# A nanobody against an ApeI dehydratase-like protein

The nanobody covers a largely nonpolar surface of the ApeI dehydratase-like domain-containing protein from Anaerobiospirillum thomasii, made up of a helix, a strand and nearby loops. All structures and binding effects here are computed estimates that only experiments could confirm.

Target sequence: MNRIDCFDVKKEFNAADGETILECIIHVDSSLDYFKGHFNEIALLPGVVQLHFLNSILQKSLENYGGIGKIAVLKNLKPVIPNDTIKYVIKVKGKTVNFAIYKESLQKSLCVTEGRLSIC

Starting nanobody: QVQLQESGGGLVQPGGSLRLSCAASGDFDSILLVGWYRQAPGHQRELVAVKIQDFDAYYTESVKGRFTISRDNARKMVYLQMNSLKPEDTAVYYCNANPDIGNPGRESEYSYWGQGTQVTVSS

The predicted pose of the binder on its target:
């Protein structure tokens, strides 16, 4: 299975806002299983997989993490395609998570997904 | 715990429509993903559609534009509206519910499943 299972997360606490900020850069290589089988026809990274990566980042980064609960906002603004490099910016305050996903290139950072959800 | 029971399958002619229903019992409010999978004889179970709570759904390409998944939280129901049916849609269809976003594409390992309902598209 050719899946992403290692996440290099930068973590810091912002005392001014009382929130933990997580950042993670992911290269979505075209050979990954997420682009094969039932997801591969247009070769878009499904929103379900984007949330799976968020869940994995939270699992690695937070103590006593119980998973994603209720999703209040989920906006898929632009597609993520094979070989994109994407950056997660995740802000955790209590049980509330606000996050955005950016497509990164040389001169441009483009928001492709944003959301807000609770965690358990 | 969640228990799932599918209904609405049957025999239909090509070009016809069916609506599959999936009744949930137990803690449906804790379910993050709902989905439909299908398995034809001699094939592995494959994803048809998945829906993240009340947000947009994702479909395998062969059913895009023809099938619609929906979720009714008040009635604890998941639906699959199937239009413009083709013989290649013939399969047992399974309702799926998952309390987390664990392993996309490997949902059989971490989720709740119904017993299946047969859809046969034949003249």
């Amino acid at each position: 299975m050719n899946r992403i299972d290692c996440f290099d997360v930068k973590k810091e606490f912002n005392a001014a806002d009382g929130e933990t900020i997580l950042e993670c850069i992911i290269h979505v290589d075209s050979s990954l299983d997420y682009f094969k089988g039932h997801f591969n026809e247009i070769a878009l990274l499904p929103g379900v997989v984007q949330l799976h990566f968020l869940n994995s980042i939270l699992q690695k980064s937070l103590e006593n993490y119980g998973g994603i609960g209720k999703i209040a906002v989920l906006k898929n603004l632009k597609p993520v395609i094979p070989n994109d490099t994407i950056k997660y910016v995740i802000k955790v305050k209590g049980k509330t998570v606000n996050f955005a996903i950016y497509k990164e290139s040389l001169q441009k950072s483009l928001c492709v997904t944003e959301g807000r959800l609770s965690i358990c | 715990q969640v228990q799932l029971q599918e209904s609405g399958g049957g025999l239909v002619q090509p070009g016809g429509s069916l609506r599959l229903s999936c009744a949930a019992s137990g803690d449906f409010d804790s379910i993050l993903l709902v989905g439909w999978y299908r398995q034809a004889p001699g094939h592995q179970r494959e994803l048809v559609a998945v829906k993240i709570q009340d947000f947009d759904a994702y479909y395998t390409e062969s059913v895009k534009g023809r099938f619609t998944i929906s979720r009714d939280n008040a009635r604890k129901m998941v639906y699959l509206q199937m239009n413009s049916l083709k013989p290649e849609d013939t399969a047992v269809y399974y309702c799926n519910a998952n309390p987390d976003i664990g392993n996309p594409g490997r949902e059989s390992e971490y989720s709740y499943w119904g017993q299946g309902t047969q859809v046969t598209v034949s003249s």

Numbering runs sequentially along each chain, with no antibody scheme. At the start, binder I52 and I101 lie against the target helix around V48, L51 and H52. Binder L32, Q53 and F55 meet the target's loop and strand from I68 to L74. Each design alters the baseline, the best binder so far.

1. With Y59L in CDR2 and R106Y in CDR3, predicted affinity rises relative to the starting baseline. Binder position 59 has no steady contact either way. R106 lies against target M1 but also near the positive target R3, so the neutral tyrosine may relieve repulsion, although it makes no lasting contact itself. Binder I52 gains target L74, Y58 gains target F39, and D56 forms a hydrogen bond to target N76. Both changes are carried forward.

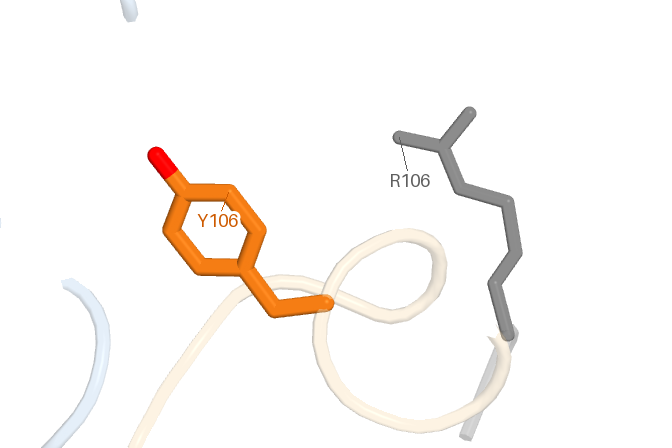
R106Y, with the old binder overlaid on the new pose, the old side chain gray and the new orange; target residues, blue in close-ups, are too distant to appear. Dashes in these pictures mark polar contacts in a single prediction; the text follows the consensus of the predictions, so the two can differ.

2. The binder is altered by D56Q and Y58S in CDR2, and its modelled grip loosens. Glutamine keeps the hydrogen bond to target N76. Serine only grazes the target loop where tyrosine rests against F39 and I42. Losing the ring may outweigh new hydrogen bonds to target H38 and R3, but the pair does not isolate it. The baseline stands.

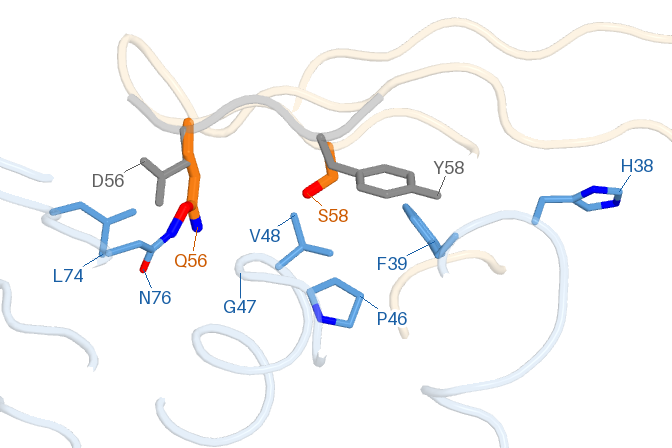
D56Q and Y58S near target F39, P46 and N76.

3. Taken together, L32Q in CDR1 and I101M in CDR3 are predicted to disfavor binding strongly. In the baseline, L32 touches target I68, and I101 sits against target V48, L51, H52 and N55. The variant cannot be placed reliably, so its contacts are unknown. A polar amide beside isoleucine, or a flexible chain on the helix, could each be costly. Neither is kept.

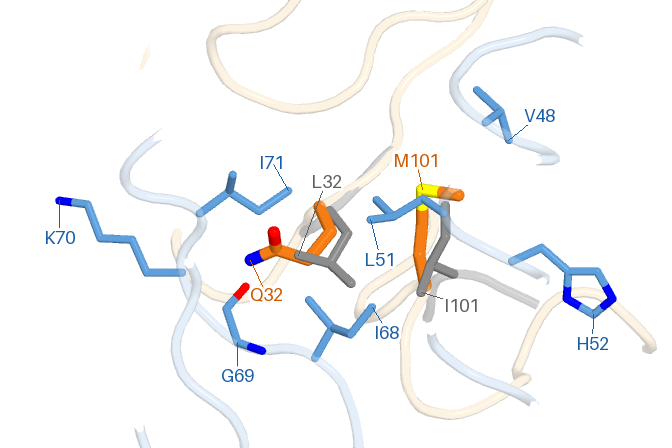
L32Q and I101M, overlaid on the earlier pose, near target V48, L51, H52 and I68.

4. For the F55W (CDR2) and N103R (CDR3) variant, computed affinity falls. Tryptophan retains phenylalanine's contacts with target I71, V73 and L74, adds A72, and forms a hydrogen bond to the I71 backbone. Binder position 103 stays peripheral, brushing target H52. These contacts do not explain the decline, and the pair is dropped.

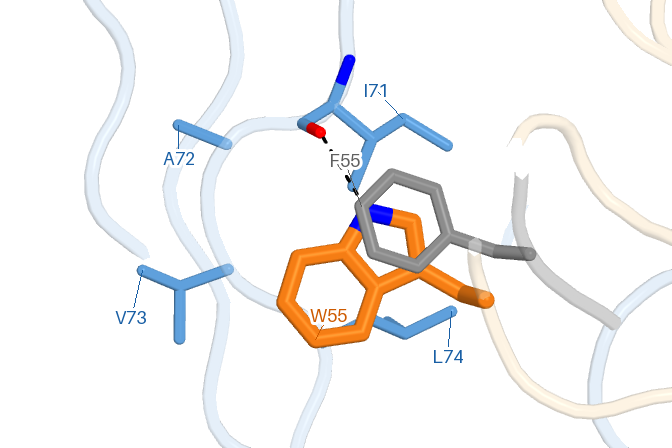
F55W beside target I71, A72, V73 and L74.

5. CDR1 receives L32H and L33M, and the predicted grip becomes much weaker. The baseline leucines meet target I68 and, faintly, V48, respectively. No dependable pose emerges for the variant. Histidine's polar ring may suit the nonpolar I68 poorly, though methionine could share the blame. Both leucines stay.

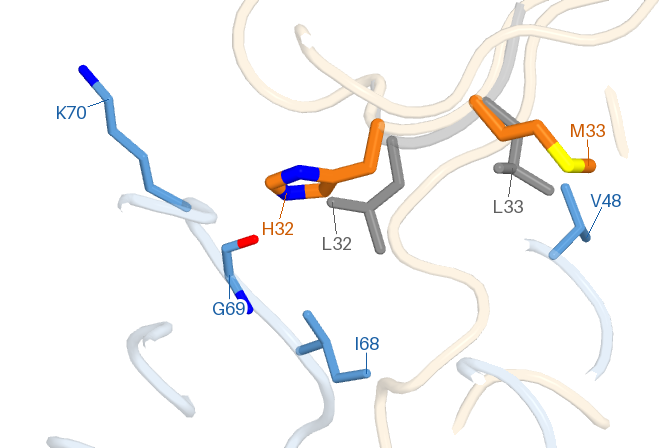
L32H and L33M, overlaid on the earlier pose, near target V48 and I68.

6. As a pair, L32F and G102R in CDR3 appear in the model to disfavor binding heavily. Binder L32 contacts target I68 and G102 skims target H52, while the variant's placement is uncertain. Both replacements add bulk, and arginine also removes glycine's backbone freedom, so either might spoil the fit. The baseline is unchanged.

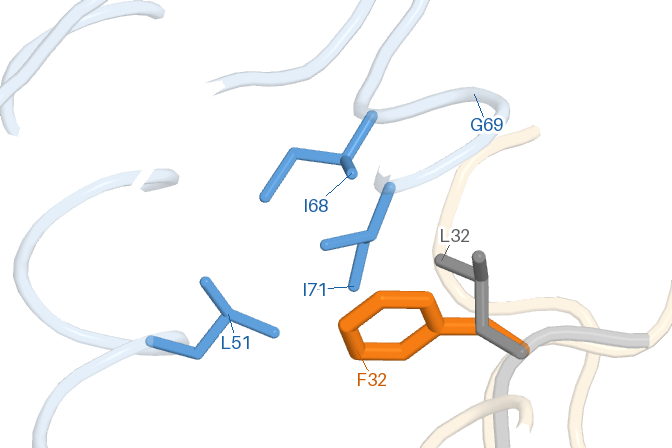
L32F, overlaid on the earlier pose, near target L51, I68 and I71.

7. With Y58S alone, predicted affinity drops. Tyrosine's contacts with target F39 and I42 give way to a glancing touch on P46. Binder N103 and Y106 pick up target R3, apparently without compensating. This supports the reading of design 2 that the nonpolar loop favors a broad ring here. Y58 stays.

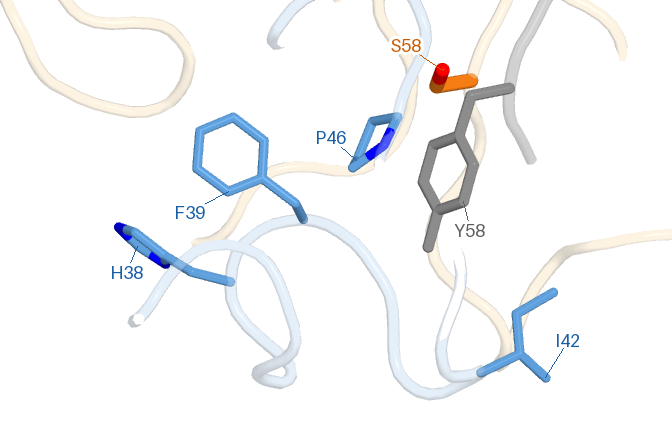
Y58S near target H38, F39, I42 and P46.

8. The binder takes D56L and Y58L, and its computed hold slackens sharply. Leucine cannot reproduce D56's hydrogen bond to target N76, and it lacks the flat face that Y58 offers target F39 and I42. Without a trustworthy pose or separate variants, the two costs cannot be told apart. Both changes are discarded.

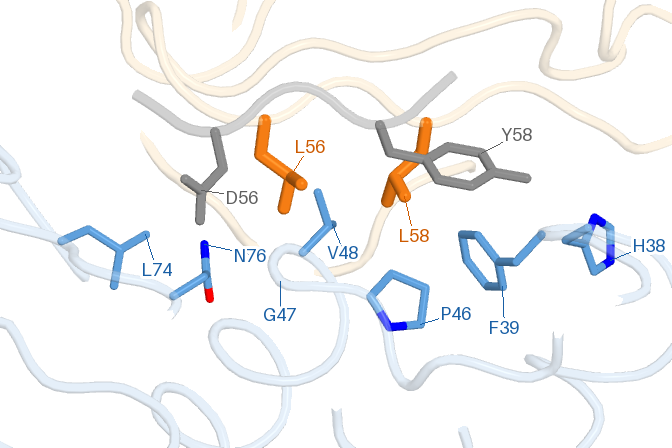
D56L and Y58L near target F39, P46, L74 and N76.

9. Together, D56E and the CDR3 change P104F are predicted to favor binding. Proline has no steady contact in the baseline, whereas phenylalanine reaches target V48. Glutamate loses aspartate's hydrogen bond to target N76. Elsewhere, binder Q53 meets target K70, D54 forms a salt bridge with it, and A57 makes a backbone hydrogen bond with target G47, while I52 leaves target L74. Added nonpolar burial is a plausible benefit, though neither change is isolated. This becomes the baseline.

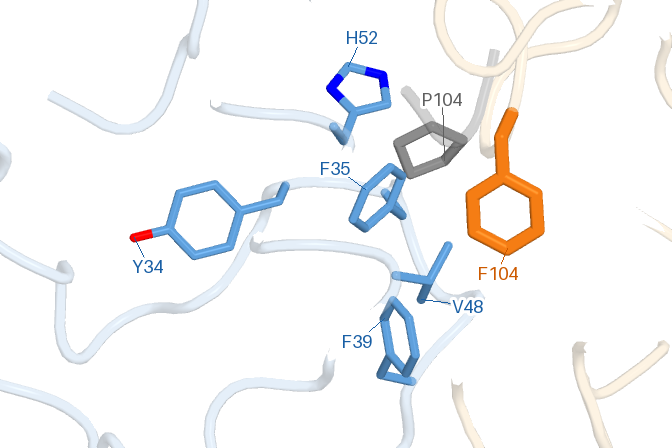
P104F near target F35, F39, V48 and H52.

10. For L59Y, which restores the original CDR2 tyrosine, modelled affinity rises. Neither residue holds a steady target contact, so the effect is probably indirect. Binder L32 gains target I71, L33 gains target V48, and framework L47 gains target H38, while the preceding design's K70 contacts and G47 hydrogen bond disappear. Y59 is carried forward.

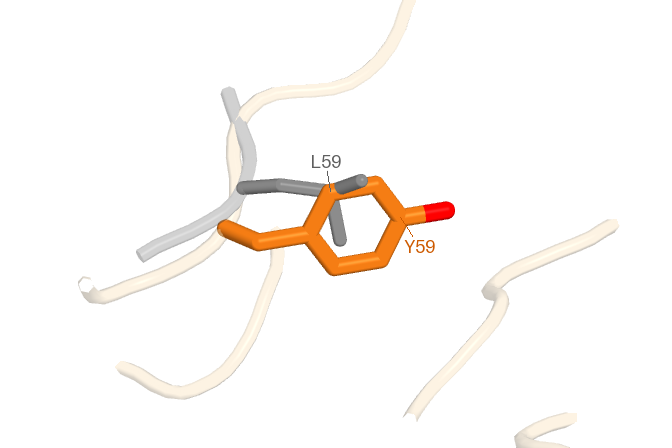
L59Y, with no target residue near enough to be drawn.

11. The binder is altered by I52L in CDR2 and F104L, and its predicted grip loosens greatly. In the baseline, I52 fits against target V48, L51 and L74, and F104 against target F35, F39 and V48. The variant finds no convincing pose. Both replacements remain hydrophobic, which suggests that shape matters at one or both sites. Neither is adopted.

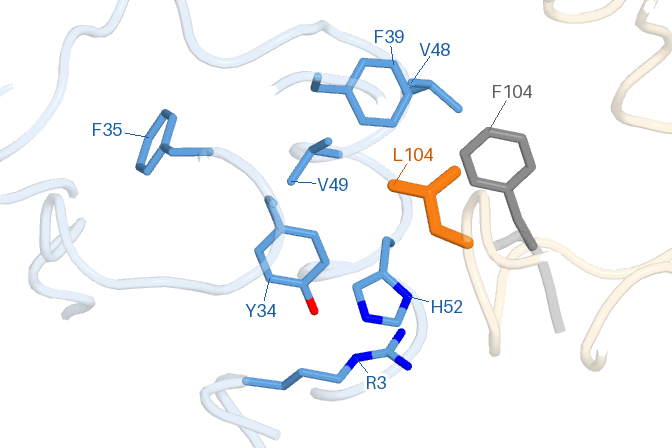
F104L near target F35, F39, V48 and H52.

12. In combination, F55S and E56D are expected to disfavor binding strongly. Baseline F55 covers target I71, V73 and L74, and E56 now makes a hydrogen bond to target N76. The variant's pose is unresolved. Aspartate works in earlier baselines, so the likelier cause is serine leaving the nonpolar strand uncovered. The baseline stands.

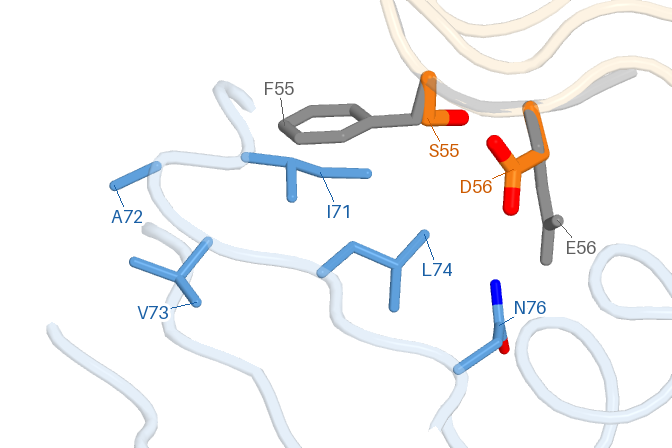
F55S and E56D, overlaid on the earlier pose, near target I71, V73, L74 and N76.

13. With Y58S on the present baseline, computed affinity falls. Serine makes a hydrogen bond to the backbone of target L44, and binder I52 gains target G47, but tyrosine's contacts with target F39 and P46 are lost. A small polar contact seems a poor trade for the ring. Y58 remains.

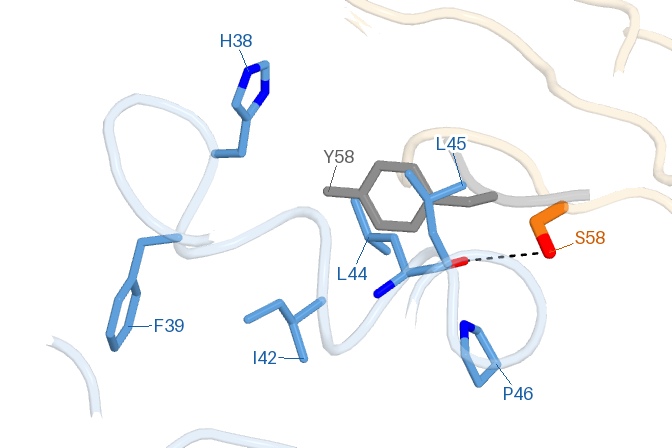
Y58S near target F39, L44 and P46.

14. CDR3 is altered by G102P, and the modelled grip weakens markedly. Glycine brushes target H52 and N55, while proline makes no lasting contact. The pose shifts, and framework Y37 and L47 lose their hold on the target's H38–F39 loop, despite new CDR2 contacts with target L45, G47 and L77. CDR3 may need glycine's small size or flexibility, which would also fit design 6. G102 stays.

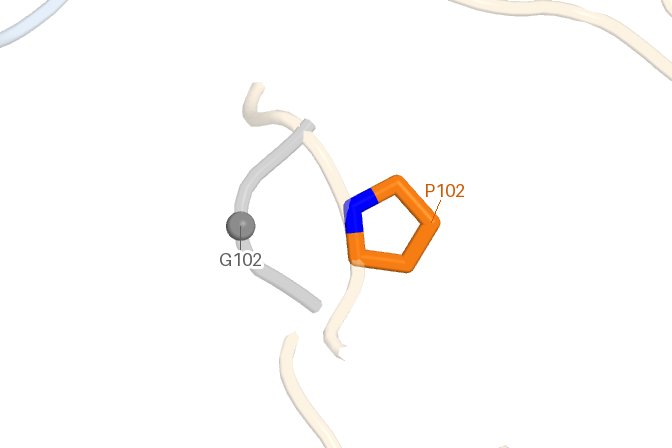
G102P, with the old binder overlaid on the new pose and no target residue near enough to show.

15. Taken on its own, G105D in CDR3 is predicted to disfavor binding strongly. Glycine lightly touches target K36 and H38. Aspartate forms a salt bridge with target R3, but the neighboring binder F104 loses target F35. The glycine may let the loop seat that ring, a benefit the charge pair does not replace. The change is dropped.

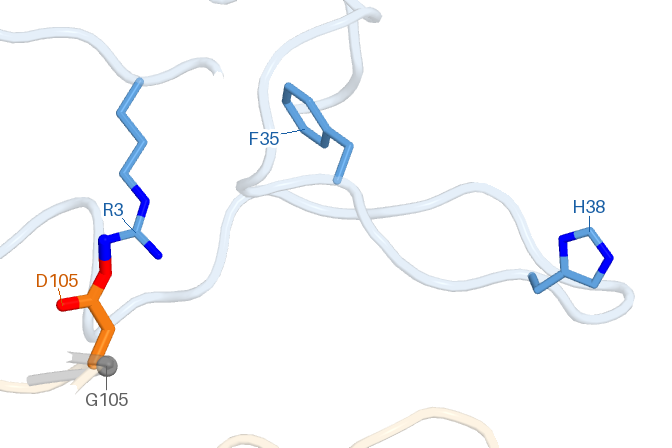
G105D near target R3, F35 and H38.

16. For L32W, predicted affinity falls steeply. Leucine nestles against target I68 and I71, and the tryptophan variant cannot be positioned with confidence. This single change, along with the paired glutamine, histidine and phenylalanine variants, suggests a site suited to a medium-sized aliphatic side chain. L32 is retained.

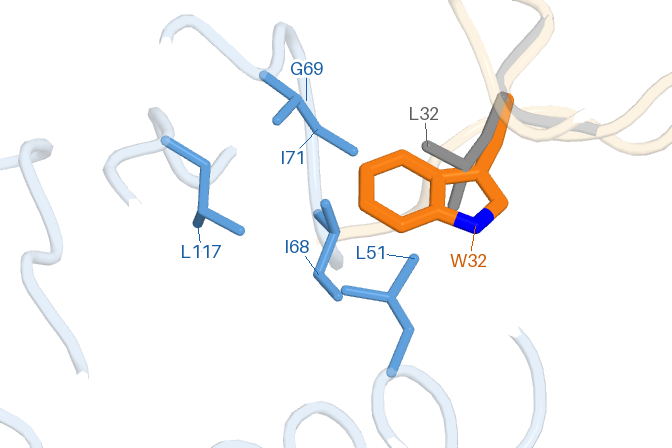
L32W, overlaid on the earlier pose, near target L51, I68 and I71.

Design 10 is the best overall, differing from the start by D56E, P104F and R106Y. It is predicted to bind far better than the starting nanobody, with moderate confidence in the modelled interface.

Final nanobody: QVQLQESGGGLVQPGGSLRLSCAASGDFDSILLVGWYRQAPGHQRELVAVKIQDFEAYYTESVKGRFTISRDNARKMVYLQMNSLKPEDTAVYYCNANPDIGNFGYESEYSYWGQGTQVTVSS

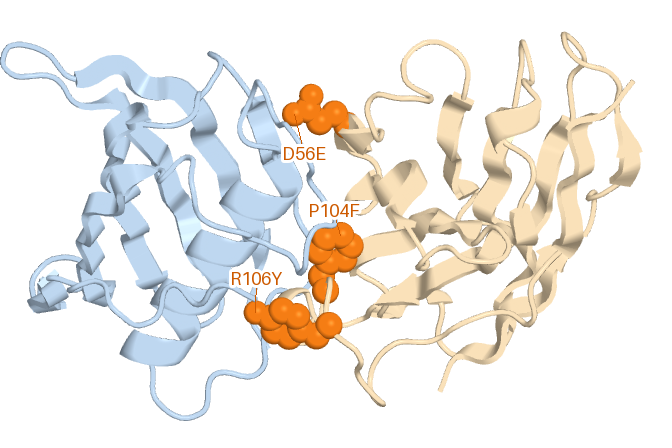
The final complex, with the target pale blue, the binder pale orange, and side chains that differ from the start as orange spheres.

For this target, the predictions favor closely fitted nonpolar side chains. Binder L32 covers target I68 and I71, while I52 and I101 hold the helix around target V48 and L51. Aromatic rings suit binder position 55 on the target strand, 58 against target F39 and P46, and 104 among target F35, F39 and V48. The support at 52, 55, 101 and 104 comes from contacts and paired changes only. Binder Q53 and E56 add hydrogen bonds to the target's G69 and I71 backbone and to N76, and framework Y37 and L47 rest against target H38.

The predictions also favor tyrosine at binder position 59, glycine at 102 and 105, and possibly an uncharged residue at 106, near target R3. They argue against bulky or polar replacements at 32, shrinking the aromatic side chains, and giving up nonpolar contact to gain a hydrogen bond or salt bridge.